User: The target is a sigma-70 family RNA polymerase sigma factor from Planctomycetota.

Target sequence: MDEAAVVEGCRRGDRAAQRVFYEQHADRIYALTLRMTDRPEDAFDLTQDTFLRAFQQFANFDARAAAGTWLYRIAVNETLQFFRRRDRERTRLEASRPEATGRTDDGTAAPAETDVAAALADLSLEHRVILILKYQTGLDYAEIAEVLDCAPGTVASRLNRARAELRRALEAREAGEEPRRVRHPTSRG

Starting binder: MSEEEIKELVLRELEERIKREGLKLTPDEIAVQALFEFVAKYGNRVSASEIYRWVLRKLKEEE

Computed backbone of the complex, before any changes:
Amino acid sequence: MDEAAVVEGCRRGDRAAQRVFYEQHADRIYALTLRMTDRPEDAFDLTQDTFLRAFQQFANFDARAAAGTWLYRIAVNETLQFFRRRDRERTRLEASRPEATGRTDDGTAAPAETDVAAALADLSLEHRVILILKYQTGLDYAEIAEVLDCAPGTVASRLNRARAELRRALEAREAGEEPRRVRHPTSRG
Amino acid sequence: MSEEEIKELVLRELEERIKREGLKLTPDEIAVQALFEFVAKYGNRVSASEIYRWVLRKLKEEE
């Protein structure tokens, strides 16, 4: 089934076309949401939410635009709303248990980190998302502006600031590490 | 491949990329692009901090 036929079937609510569309795009949407959340269960839920939203909105999809870029926009919006809901929930729970702080025991070993994943987790959500869109998905500036619903002229400056924050996060991790403590898992050779 | 053989391969690829693209990209742009490409290819066998620092050092040497 060619791409145009899949999109047209999705507009009509054809479930066979919807399944083909899901199969064509689900892996890259999961990879995107996983990089943004760094939690497989959240990424799975956000992937499902993304496709449910997409199928609800397919009648309004402009067939002249790329379906993949349109789908990335929905995925980013779903993920941003997920973080906003989580932040509101944390604020509400913290207000109901003000004495719950003071347990940040740094003696706890963090999960083994890939350098990039750990550094991305230190960034603001806004900067994390734009780096992932540029460097993991490979979108150009015009496509990034479309996904983020921002003026195209702001993409370059936002990327510059995001890269600077990433640089600082990488530098901070190097400065904080003891030279003799290399925490690499042994590769299986 | 050993970890050190992978690091040498990554550094050589970064040097060629800097030469090919450095005239049109900033050091940060080259370094971040290399991070995402090489970490995806080699996983945790490559230190992102070492790649980033190496690129910045090479570009300062060309001043």

Model: All structures and binding effects here are computed rather than measured, and may be mistaken.

User: What happens on changing the binder's valine 32 to tryptophan and phenylalanine 36 to leucine?

Model: Both sit in helix 2. Val32 rests against the target's Tyr135, Arg163 and Leu166, and Phe36 against its Leu120, Tyr135 and Gln136. Predicted binding is much weaker, with no reliable pose. Tryptophan may crowd the site while leucine underfills it, but their effects aren't separated.

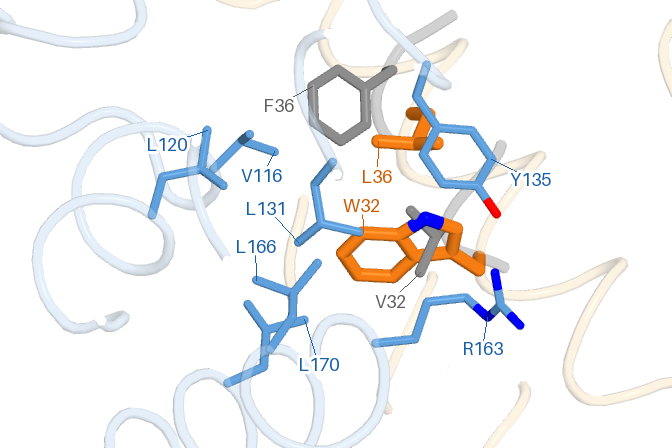
Valine 32 to tryptophan and phenylalanine 36 to leucine, overlaid on the reference pose near target Tyr135 and Leu120, with old side chains gray, new ones orange and target residues blue. Here and below, any dashes link polar atoms that lie close in one sampled model; the description keeps to bonds found in a majority of the models.

User: What about valine 32 to glutamine alone?

Model: Replacing that contact with target Tyr135, Arg163 and Leu166 brings a large predicted loss and an uncertain pose. A polar amide probably suits this greasy patch poorly.

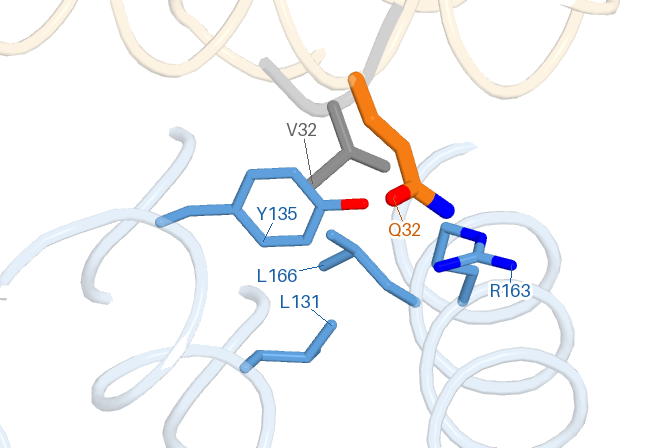
Valine 32 to glutamine, overlaid on the reference pose near target Tyr135, Arg163 and Leu166.

User: And valine 32 to isoleucine with phenylalanine 36 to leucine?

Model: Both original residues touch target Tyr135. This candidate's predicted binding is far weaker, and its placement is unclear. The replacements stay hydrophobic, so shape may matter too.

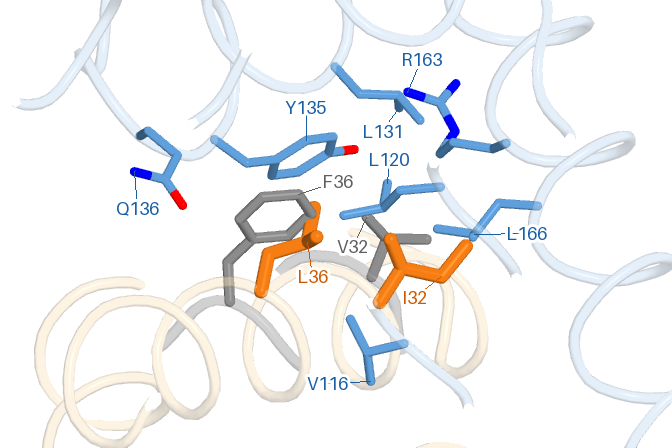
Valine 32 to isoleucine and phenylalanine 36 to leucine, near target Leu120, Tyr135 and Leu166.

User: How does phenylalanine 36 to glutamine fare?

Model: The ring lies against target Leu120, Tyr135 and Gln136. The predicted loss is large, leaving no dependable pose. Glutamine likely cannot replace that broad nonpolar surface.

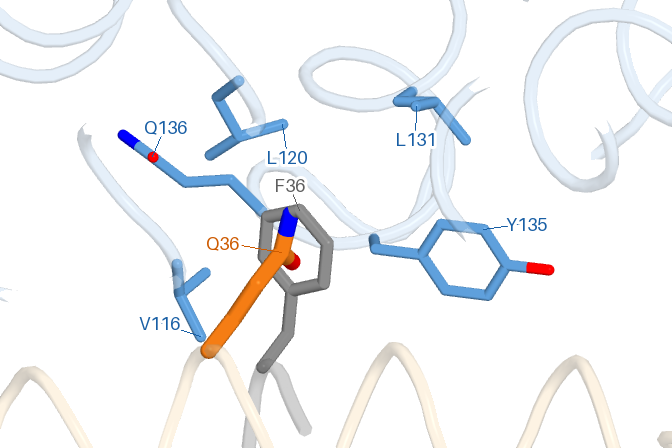
Phenylalanine 36 to glutamine, near target Leu120, Tyr135 and Gln136.

User: And phenylalanine 36 to leucine by itself?

Model: Without that same ring, predicted binding is weaker and the pose doubtful. Leucine costs less than glutamine, suggesting that hydrophobicity helps but the ring's size or flatness also counts. The earlier pairs fared worse, so their position 32 replacements apparently added harm.

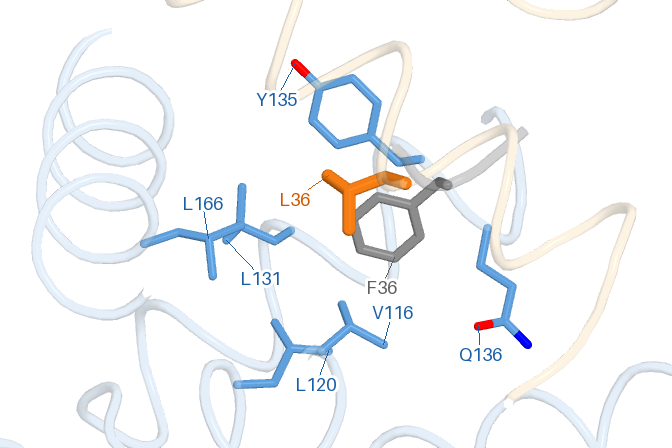
Phenylalanine 36 to leucine, near target Leu120, Tyr135 and Gln136.

User: What does glutamate 29 to phenylalanine do?

Model: Binder Glu29, in helix 2, lies against target Arg163 and forms a salt bridge with it. The result is a predicted loss, without a trustworthy pose. Removing the charge pairing is a plausible cause.

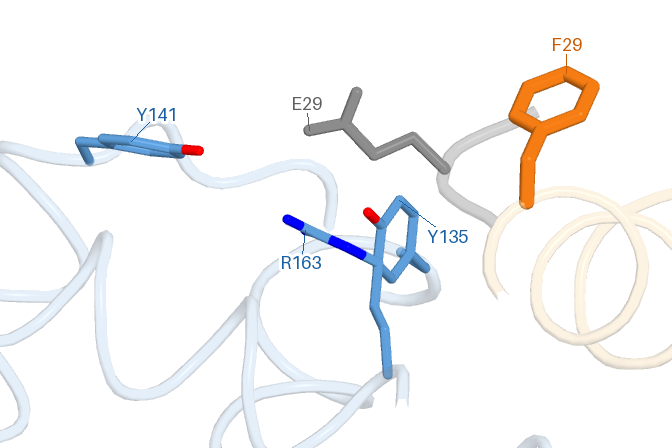
Glutamate 29 to phenylalanine, near target Tyr135, Tyr141 and Arg163.

User: How about alanine 48 to valine with isoleucine 51 to phenylalanine?

Model: In helix 3, Ala48 touches target Val116 and hydrogen-bonds through its backbone to target Asp115, while Ile51 makes no lasting target contact. Predicted binding is essentially unchanged, so the reference stays. Val48 meets target Asp115, Val116 and Leu170, Phe36 reaches Val116, and Phe51 stays off the target. Binder positions 47 and 48 lose their hydrogen bonds to Asp115, perhaps offsetting the extra packing.

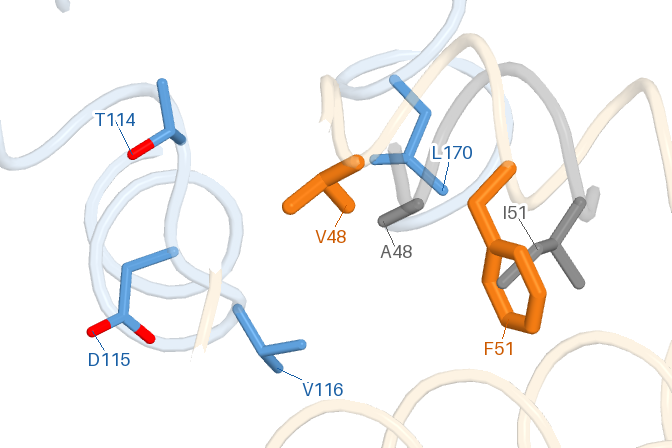
Alanine 48 to valine and isoleucine 51 to phenylalanine, near target Asp115, Val116 and Leu170.

User: What about glutamate 29 to tryptophan?

Model: Glu29 is the partner of target Arg163. Predicted binding becomes much weaker, and no pose is convincing. The missing charge probably hurts, possibly compounded by bulk.

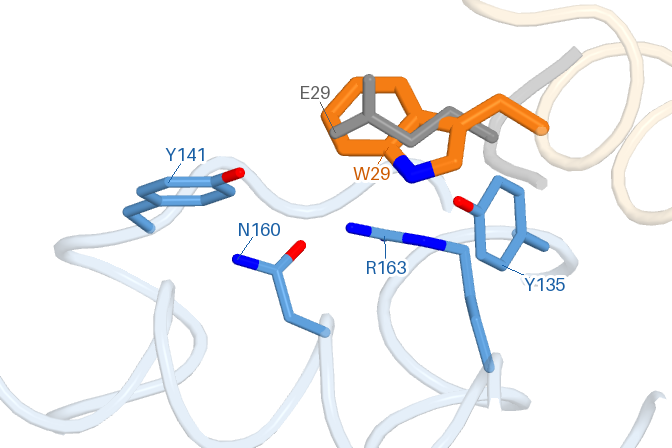
Glutamate 29 to tryptophan, near target Tyr135, Tyr141 and Arg163.

User: And glutamate 29 to serine with glutamine 33 to methionine?

Model: Glu29 pairs with target Arg163, and Gln33, one helical turn along, leans on target Tyr135. This candidate gives a predicted loss. Ser29 hydrogen-bonds to Tyr135 and Met33 keeps touching it, which seemingly fails to repay the lost salt bridge, though neither replacement is isolated.

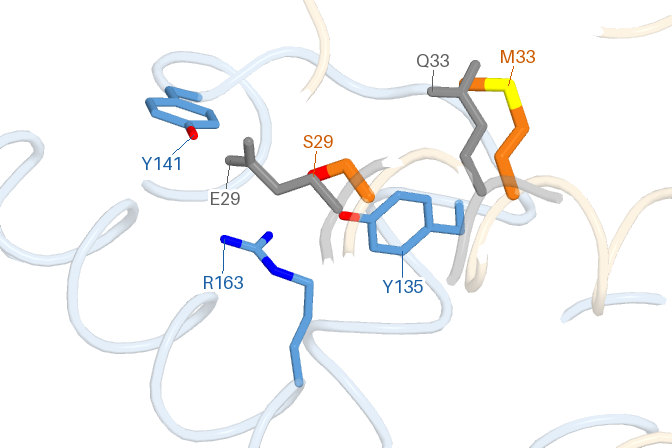
Glutamate 29 to serine and glutamine 33 to methionine, near target Tyr135 and Arg163.

User: What follows from glutamine 33 to threonine, phenylalanine 36 to leucine and valine 39 to leucine?

Model: Along helix 2, Gln33 touches target Tyr135, Phe36 covers Leu120, Tyr135 and Gln136, and Val39 meets Val116. A large predicted loss follows, with the pose unresolved. It exceeds that of Leu36 alone, so one or both other replacements probably contribute.

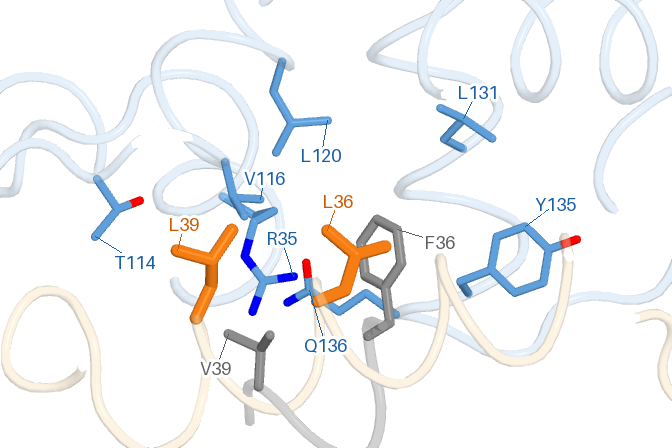
Phenylalanine 36 to leucine and valine 39 to leucine, near target Val116, Leu120 and Tyr135.

User: How about glutamate 29 to lysine with asparagine 44 to tyrosine?

Model: Glu29 bridges to target Arg163, while Asn44, in a binder loop, only grazes target Thr114. Predicted binding is far weaker, with no credible pose. Lysine may repel the arginine, but Tyr44 could share the blame.

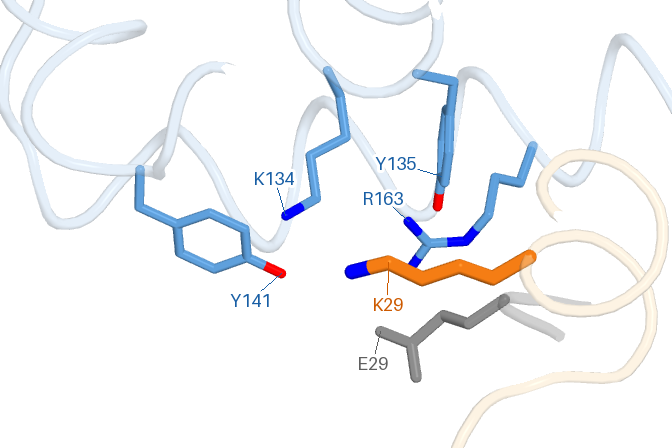
Glutamate 29 to lysine, overlaid on the reference pose near target Lys134, Tyr135 and Arg163.

User: What does serine 49 to alanine do?

Model: Ser49, in helix 3, lightly brushes target Asp115, Leu170 and Glu174. Predicted binding is stronger, and this candidate becomes the reference. Ala49 rests against Glu174 and makes a backbone hydrogen bond to Asp115. Alanine favors helices and may help this segment settle against the target.

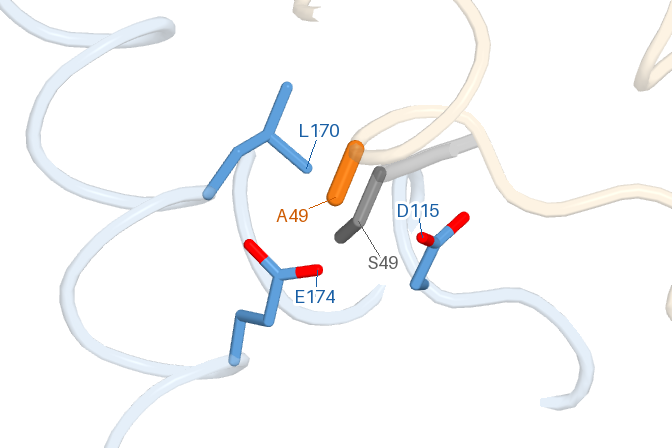
Serine 49 to alanine, near target Asp115, Leu170 and Glu174.

User: And glutamate 29 to phenylalanine on this reference?

Model: Glu29 still pairs with target Arg163. The predicted loss is large and the pose unreliable, suggesting that Ala49 cannot make up for the missing salt bridge.

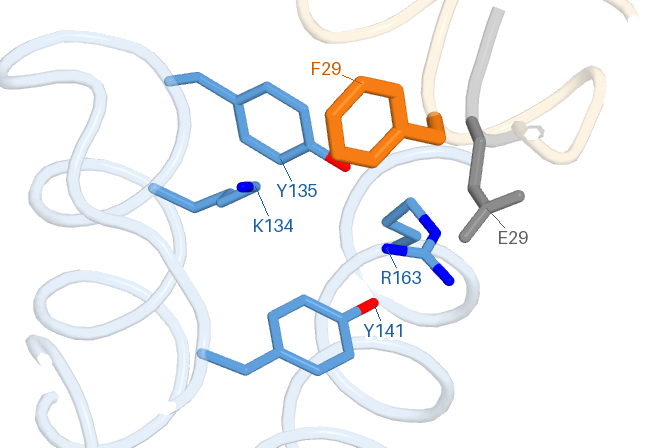
Glutamate 29 to phenylalanine, near target Tyr135, Tyr141 and Arg163.

User: What about glutamate 37 to asparagine with valine 39 to alanine?

Model: In helix 2, Glu37 has no persistent target contact, and Val39 touches target Thr114 and Val116. Together the replacements yield a predicted gain and join the reference. Asn37 stays off the target, and Ala39 keeps only Val116. Elsewhere, binder Asp28 gains a salt bridge to target Arg163, Gln33 hydrogen-bonds to Tyr135's backbone, and Phe36 reaches Leu131. The smaller alanine may let the helix seat better, though the credit belongs to the pair.

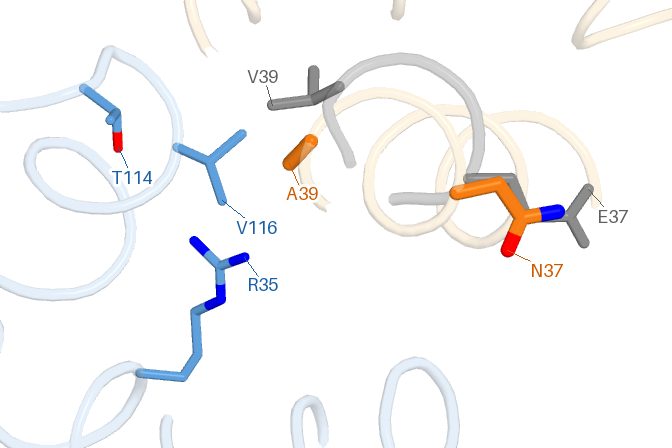
Glutamate 37 to asparagine and valine 39 to alanine, near target Arg35, Thr114 and Val116.

User: And leucine 9 to glutamate, glutamate 15 to lysine and leucine 56 to isoleucine?

Model: The first two sit in helix 1 and the third in helix 3, none in regular contact with the target. Predicted binding is stronger, so all three are kept. The new residues also stay off the target, so contacts don't explain the gain.

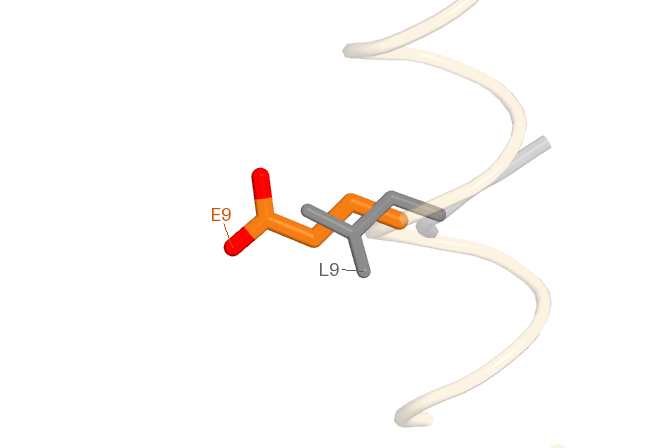
Leucine 9 to glutamate, with no target residue close enough to be drawn.

User: Which design is best overall?

Model: That last candidate, carrying Glu9, Lys15, Asn37, Ala39, Ala49 and Ile56. Its predicted binding is much stronger than the starting binder's, and its interface is modelled with confidence.

Final binder: MSEEEIKEEVLRELKERIKREGLKLTPDEIAVQALFNFAAKYGNRVSAAEIYRWVIRKLKEEE

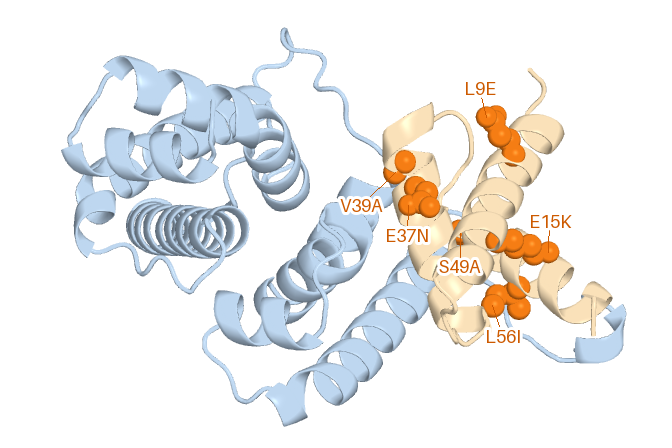
The final complex, with the target pale blue, the binder pale orange and side chains that differ from the start as orange spheres.

User: What does this target want from a binder?

Model: The predictions favor a closely fitted hydrophobic center on helix 2: compact Val32 against target Tyr135, Arg163 and Leu166, and aromatic Phe36 against target Leu120, Leu131, Ile132, Tyr135 and Gln136. Beside it, acidic Asp28 and Glu29 pair with target Arg163, Asp28 also reaches Arg167, and Gln33 hydrogen-bonds to Tyr135's backbone.

Small side chains suit binder positions 39 and 48, near target Val116, and 49, near target Leu170 and Glu174. In the final model, binder Asn44 and the Ala48 backbone hydrogen-bond to target Asp115, Tyr52 lies against target Arg167 and Leu170, and Arg53 pairs with target Glu174. Positions 28, 52 and 53 were never varied, so their preferences are less certain.

The predictions argue against removing the negative charge at 29, putting a polar or larger residue at 32, or giving up the ring at 36.